A phenylalanine on a strand, flanked by leucines and by loops rich in aspartate and glutamate, marks the site on this SMP-30/Gluconolaconase/LRE-like region-containing protein from Pelagicoccus. The binder is a helical minibinder of 67 residues.

Target sequence: MNTITEISRLKAPADLPQSLAWHADALWMGSLATKRIYQIDVETWTVKSEFPAPGNPFGMVSSGEELRVLCGETEEDNRFIRRLIPAHGFDTAFKIQCPDDTGSQLGFDGSSLHVSQWYNQVVLSLSPNGDVLETYRSPRGICGQVIIGDYIYIANTADEETNDYYLGRIDTKSGEYEDLANIPFQARALAHDGESFWTNHRAAGETVKFSL

Starting binder: MSPELAERLEALEEAFRQYAEETGLPSNSPEVKFAMHKKRQKERIELLVAVHAQGVDQEKYRHLLSH

Modelled complex:
Amino acid sequence: MNTITEISRLKAPADLPQSLAWHADALWMGSLATKRIYQIDVETWTVKSEFPAPGNPFGMVSSGEELRVLCGETEEDNRFIRRLIPAHGFDTAFKIQCPDDTGSQLGFDGSSLHVSQWYNQVVLSLSPNGDVLETYRSPRGICGQVIIGDYIYIANTADEETNDYYLGRIDTKSGEYEDLANIPFQARALAHDGESFWTNHRAAGETVKFSL
Amino acid sequence: MSPELAERLEALEEAFRQYAEETGLPSNSPEVKFAMHKKRQKERIELLVAVHAQGVDQEKYRHLLSH
């Protein structure tokens, strides 16, 4: 199994880059250090806009014309899915509680939101009300996801404290997982721009574009 | 590292140890991590931010603050 091929490595616009999503030809990133969401122009690597998040922005996904952001908000940092409307900011009325009050990253298959859970090693497909529709199993804890076609691509690790991470995918038709590449750093989040993957090397404060 | 941050990290480490002792589990086990990560999630994130901001050796505290 090969290691990922890094295409570029760029200084994130804020420390502790966590969530990522590709949306409307821009990379969107949430920082645990600032609790803000940043819209990044990838051609110039400049911030086009930014928004305060209602909590710690752990995960993010593009959903139609909008974004969904997985935020930790309570005393125990329970995880909620929030709605971010570009040009307006967060919709304070939109709030879906994650199953078991935990969640690492978000996915969207064109119909349903998906929440990954590191501790449970699953991806859960959700109804609009947050009820579990499907469960997909990972061999390891999930720290990034992006859905492309019939596959859920995941960044995953057996031990988040090592540099031994994996890019793999789950076939949603069979439920079977396969490893695709090694990620030799503590990755957080996964996004895809139509050609390449993106992740964060959170401890380094860097965002990484890569291919298989 | 500030005295306040050091005191909070030591207190969190003691909380992990006490929970592990009460349950009969190793303090670095996945079960202890999940329970304590959940119980102290907000505090852990605040401490992760503070450790990073002060340039503290994060490896020493990864068992408390990772994820």
């Amino acid at each position: 199994m090969n290691t990922i091929t890094e295409i570029s490595r760029l200084k994130a616009p804020a420390d502790l880059p966590q969530s990522l999503a590709w949306h409307a030809d821009a990379l969107w990133m949430g920082s645990l250090a600032t609790k803000r969401i940043y819209q990044i122009d990838v051609e110039t690597w400049t911030v086009k806009s930014e928004f305060p998040a209602p909590g710690n922005p752990f995960g993010m996904v593009s959903s139609g014309e909008e974004l969904r952001v997985l935020c930790g908000e309570t005393e125990e940092d329970n995880r909620f899915i929030r709605r971010l409307i570009p040009a307006h900011g967060f919709d304070t009325a939109f709030k879906i509680q994650c199953p078991d009050d935990t969640g690492s990253q978000l996915g969207f298959d064109g119909s349903s939101l998906h929440v990954s859970q590191w501790y449970n090693q699953v991806v859960l497909s959700l109804s609009p009300n947050g009820d579990v529709l499907e469960t997909y199993r990972s061999p390891r804890g999930i720290c990034g996801q992006v859905i492309i076609g019939d596959y859920i691509y995941i960044a995953n690790t057996a031990d988040e404290e090592t540099n031994d991470y994996y890019l793999g995918r789950i076939d949603t038709k069979s439920g079977e997982y396969e490893d695709l590449a090694n990620i030799p750093f503590q990755a957080r989040a996964l996004a895809h721009d139509g050609e390449s993957f993106w992740t964060n090397h959170r401890a380094a404060g860097e965002t990484v574009k890569f291919s298989l | 590292m500030s005295p306040e941050l050091a005191e909070r990290l030591e207190a969190l480490e003691e909380a992990f140890r006490q929970y592990a002792e009460e349950t009969g589990l190793p303090s670095n086990s996945p079960e202890v991590k999940f329970a304590m990560h959940k119980k102290r999630q907000k505090e852990r994130i605040e401490l992760l931010v503070a450790v990073h901001a002060q340039g503290v050796d994060q490896e020493k505290y990864r068992h408390l603050l990772s994820h």

All structures and binding outcomes here are computed, not measured. At the start, binder helix 2 meets the target's Y119, helix 3 runs from the acidic loop at E75 and D77 toward D15 and L16, and the binder's C-terminal end rests against the target's E160 and E161.

The first design carries K42->R, and its predicted hold on the target is neither firmer nor looser than that of the starting binder. On helix 3, K42 lies against the target's E75, and arginine turns that contact into a salt bridge. The cost of taking water from both charges may cancel the benefit. The starting binder remains the running best.

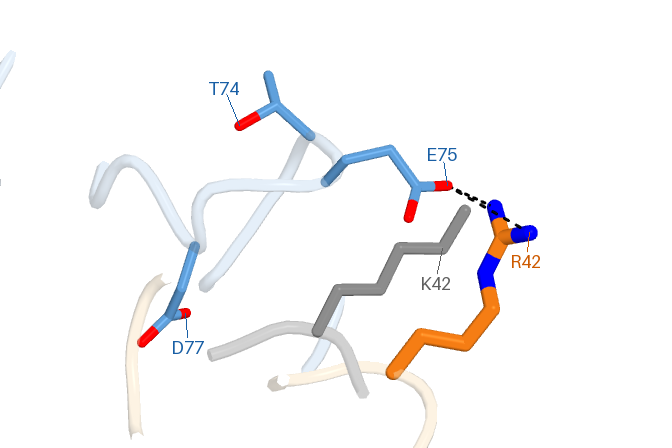
K42->R is shown with the old side chain in gray, the new one in orange and target residues T74, E75 and D77 in blue. Here and below, any dashes link polar atoms that lie close in one sampled model; the text follows the consensus of the predictions, so the two can differ.

Under K42->P/S66->G, the modelled interface stays about as strong. Proline still touches the target's E75, while glycine in the binder's tail only grazes E160, where serine sat snugly. Binder R44 gains a salt bridge to the target's D77, but binder V49 leaves the target's A33. Gains and losses may balance, and neither mutation is kept.

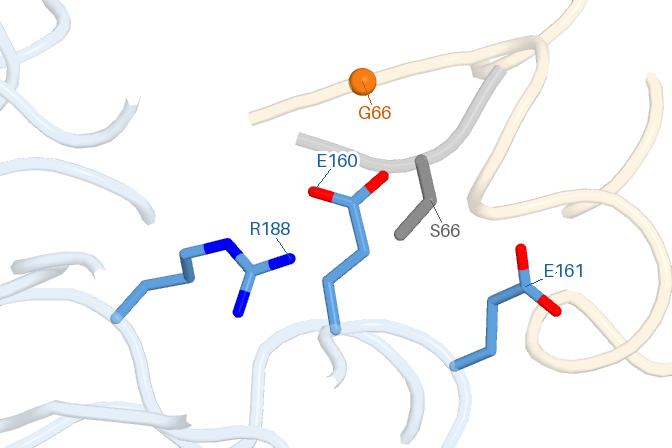
S66->G is shown with target residues E160, E161 and R188.

Predicted binding by the K42->M variant surpasses that of the running best. Where lysine met only E75, methionine lies along the target's E73, T74 and E75, and its backbone hydrogen bonds to E75. Nearby, binder K38 forms a backbone hydrogen bond with the target's D77, and binder H37 bonds to R79. A flexible, uncharged chain seems to suit the carbon-rich parts of this loop despite its acidity. M42 is carried forward.

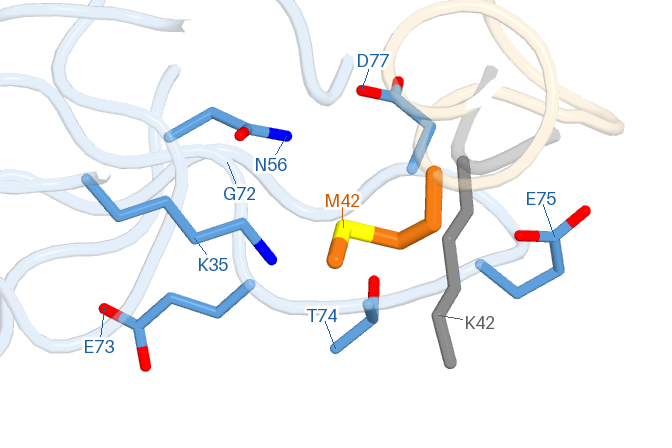
K42->M is shown with target residues including E73, T74, E75 and D77.

Judged against the running best, the E43->R/L48->D variant's computed hold is far looser. Binder E43 sat close to the like-charged E75 of the target, and L48 brushed L16, L32 and R202. The mutant cannot be placed reliably, so its contacts are unknown. An aspartate beside the target's leucines could be costly, but either helix 3 mutation may be responsible. Both are dropped.

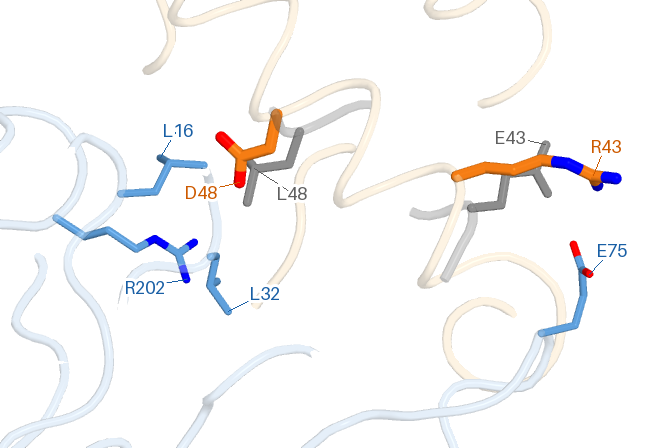
E43->R/L48->D is shown with target residues L16, L32, E75 and R202.

With M42->H, the interface is predicted to become much weaker. Histidine keeps contact with the target's E75 but gives up E73, T74 and the backbone hydrogen bond, and binder K38 loses its grip on D77. A short, rigid, polar ring probably cannot follow the loop as methionine does. M42 stays.

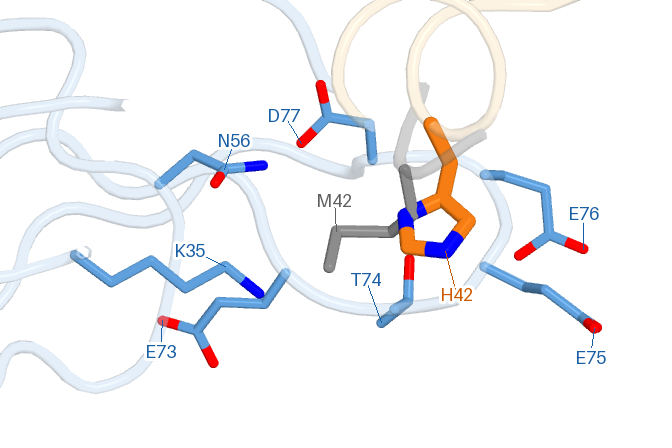
M42->H is shown with target residues including E73, T74, E75 and E76.

Modelled binding by the M42->W/I45->Q variant trails that of the running best. Tryptophan still covers the target's E73 through E75, though without the backbone hydrogen bond. A turn along helix 3, I45 rested on the target's N56 and F58, and glutamine reaches only F58. Bulk at 42 or polarity at 45 could account for the loss, and neither is kept.

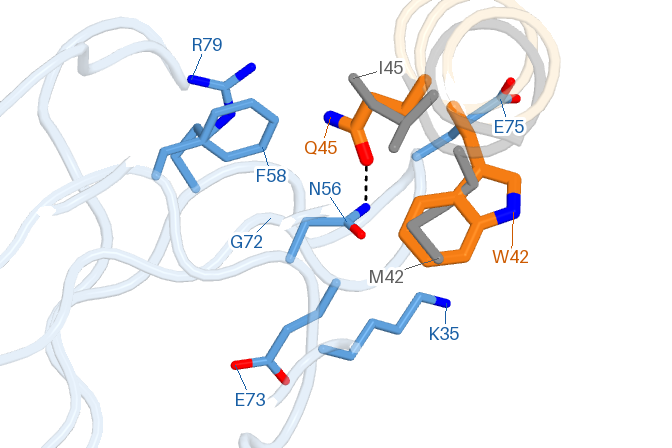
M42->W/I45->Q is shown with target residues including N56, F58, E73 and E75.

The K39->Y design has a looser predicted hold than the running best. On helix 2, K39 only skims the target's E75 and E76, and tyrosine finds no lasting partner. Its neighbor K38 trades its contacts with the target's D77 for other hydrogen bonds. Lysine may help by attracting the acidic loop from a distance, and it is retained.

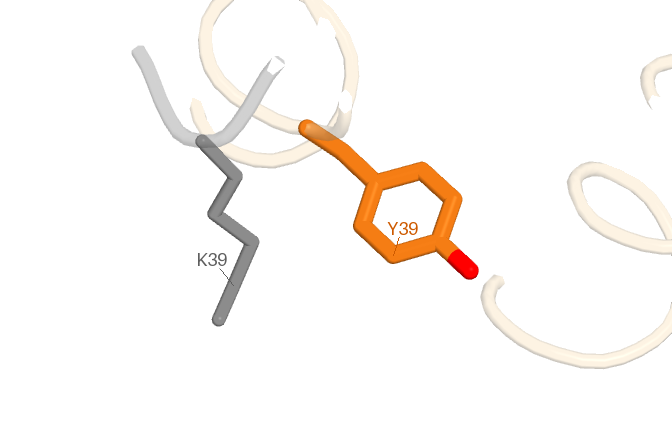
K39->Y is shown with no target residue near enough to be drawn.

Under I45->L, the computed interface becomes far weaker. Leucine touches the same target residues as isoleucine, N56 and F58, so the local contacts do not explain the drop. Farther off, binder K38 rearranges its bonds around the target's D77, D100 and D101, which suggests that different branching shifts how the binder sits. The mutation is discarded.

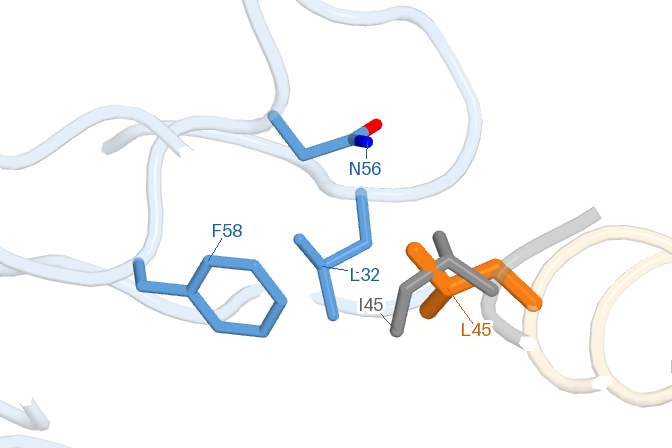
I45->L is shown with target residues L32, N56 and F58.

Binding by the H52->Y variant is expected to exceed that of the running best. Further along helix 3, histidine lies against the target's D15 and L16. Tyrosine preserves both contacts and adds a hydrogen bond to D15, while binder R62 picks up the target's Q186. The likely advantage is a ring suited to leucine that also carries a hydroxyl suited to aspartate. The bond from binder H37 to the target's R79 disappears, so it seems dispensable. Y52 joins M42 in the running best.

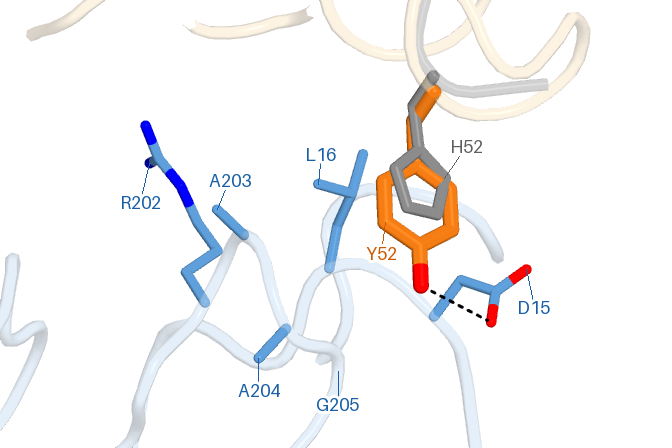
H52->Y is shown with target residues including D15, L16 and A203.

Against this running best, the M42->Q/H63->N variant's modelled hold is much looser. Glutamine is close to methionine in length, yet keeps only the target's E75, losing E73 and T74. On helix 4, H63 hardly reached the target's E161, and N63 bonds to it through its backbone. The retreat at 42 echoes the histidine design, although the paired mutations cannot be separated. Neither is carried forward.

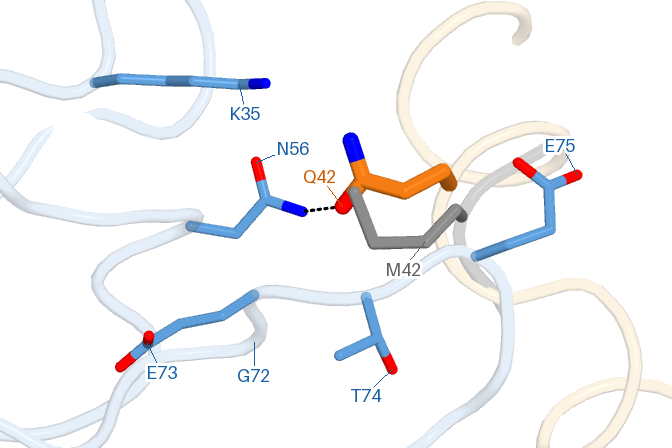
M42->Q is shown with target residues including G72, E73, T74 and E75.

With I45->F, the interface is predicted to weaken sharply. Isoleucine fitted against the target's N56 and F58, whereas the phenylalanine design yields no trustworthy bound arrangement. The larger ring may not fit with the binder seated as it is, but there are no contacts to confirm this. The running best is unchanged.

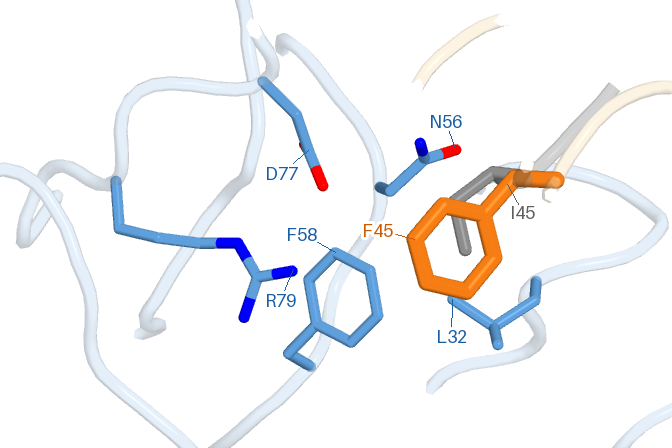
I45->F is shown with target residues including L32, N56 and F58.

Computed binding by the L48->W variant falls far behind that of the running best. Leucine rests on the target's L16, and tryptophan extends to R202 as well. Meanwhile, helix 2 loses the contacts of F34 with the target's T102 and H37 with Y119, along with the salt bridge from K38 to the target's D100. The bulky ring plausibly levers the binder out of position. L48 stays.

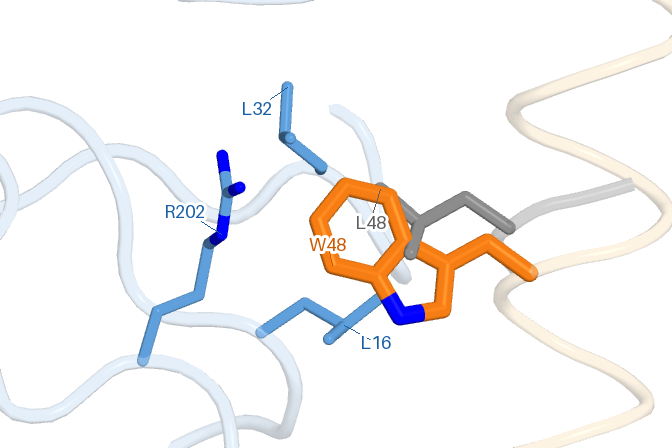
L48->W is shown with target residues L16, L32 and R202.

Judged against the running best, the Y52->E/H67->F variant's predicted hold is looser. Glutamate gives up tyrosine's packing and hydrogen bond and puts a negative charge beside the target's D15. At the binder's C-terminus, H67 touched the target's S104 and bonded to E160, while F67 settles against L32, F58 and R202, with backbone bonds to R188 and R202. The losses at 52 may outweigh these new contacts, though neither mutation is tested alone. Both are set aside.

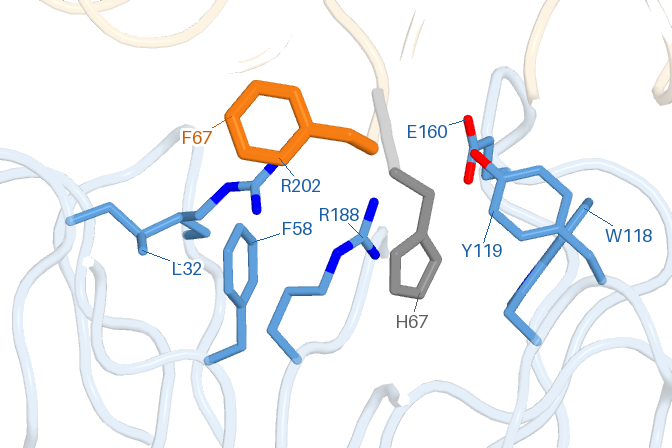
H67->F is shown with target residues including L32, F58, R188 and R202.

Under Q41->D/I45->F, the modelled interface becomes far stronger. At the start of helix 3, Q41 touched the target's N78 and hydrogen bonded to R79. Aspartate forms a salt bridge with R79, pairs backbone to backbone with E75 and lies against E76 and D77, despite the like charge of D77. Position 45 exchanges the target's N56 for L32 while keeping F58, giving the ring nonpolar partners.

Since I45->F alone fares very poorly on the same background, D41 makes the difference between those designs, perhaps by reseating the helix so that the ring fits. Whether D41 helps without F45 is untested. Both enter the running best.

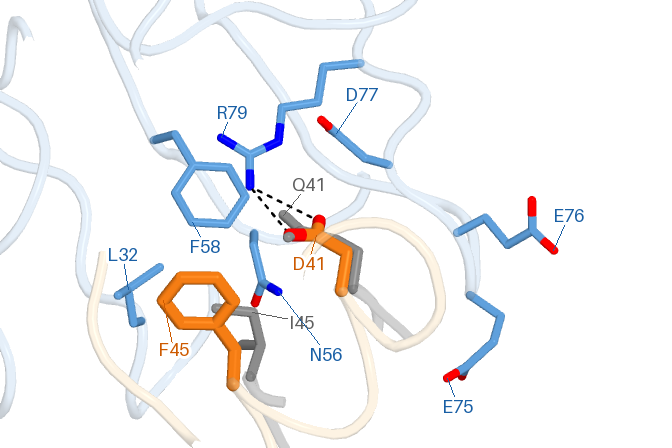
Q41->D/I45->F is shown with target residues including L32, F58, E75, D77 and R79.

Predicted binding by the S66->D variant trails that of the running best. Like serine, aspartate in the binder's tail touches the target's E160, and it adds salt bridges to R188 and R202. Elsewhere, binder K38 leaves the target's Y119 and binder Y52 leaves A203. Those shifts, or the acid placed beside E160, may cost more than the bridges return. S66 is kept.

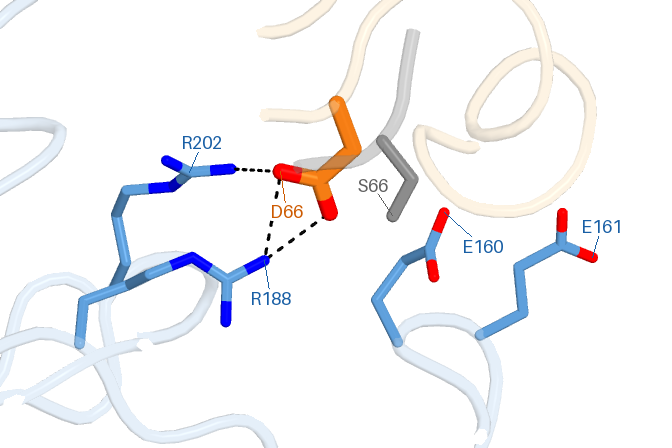
S66->D is shown with target residues E160, E161, R188 and R202.

The best design overall is Q41->D/K42->M/I45->F/H52->Y. Its interface is modelled with confidence, and it is predicted to bind far better than the starting binder.

Final sequence: MSPELAERLEALEEAFRQYAEETGLPSNSPEVKFAMHKKRDMERFELLVAVYAQGVDQEKYRHLLSH

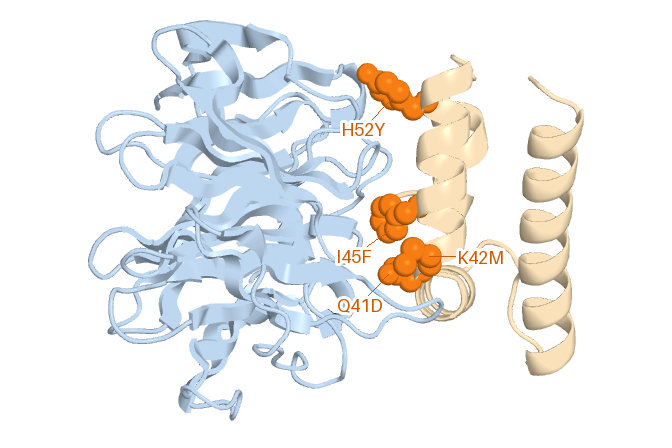
The whole final complex is shown with the target in pale blue, the binder in pale orange and the side chains that differ from the start as orange spheres.

The predictions favor a binder whose helix 3 carries the interface, supported by K33, F34 and K38 on helix 2 and by a tail against the target's E160. Position 42 does best with flexible, nonpolar methionine along the target's E73 to E75, and position 52 with tyrosine against D15 and L16. Phenylalanine at 45 suits the target's L32 and F58 when aspartate at 41 is there to engage R79.

The predictions disfavor leucine or phenylalanine at 45 without that partner, histidine at 42, tryptophan at 48, tyrosine in place of lysine at 39 and aspartate at 66. Acids at 48 and 52 and glutamine at 42 or 45 are also suspect, on the weaker evidence of paired mutations. Overall, the models reward close fit along the acidic loop and the nonpolar patch beside it more dependably than an added salt bridge.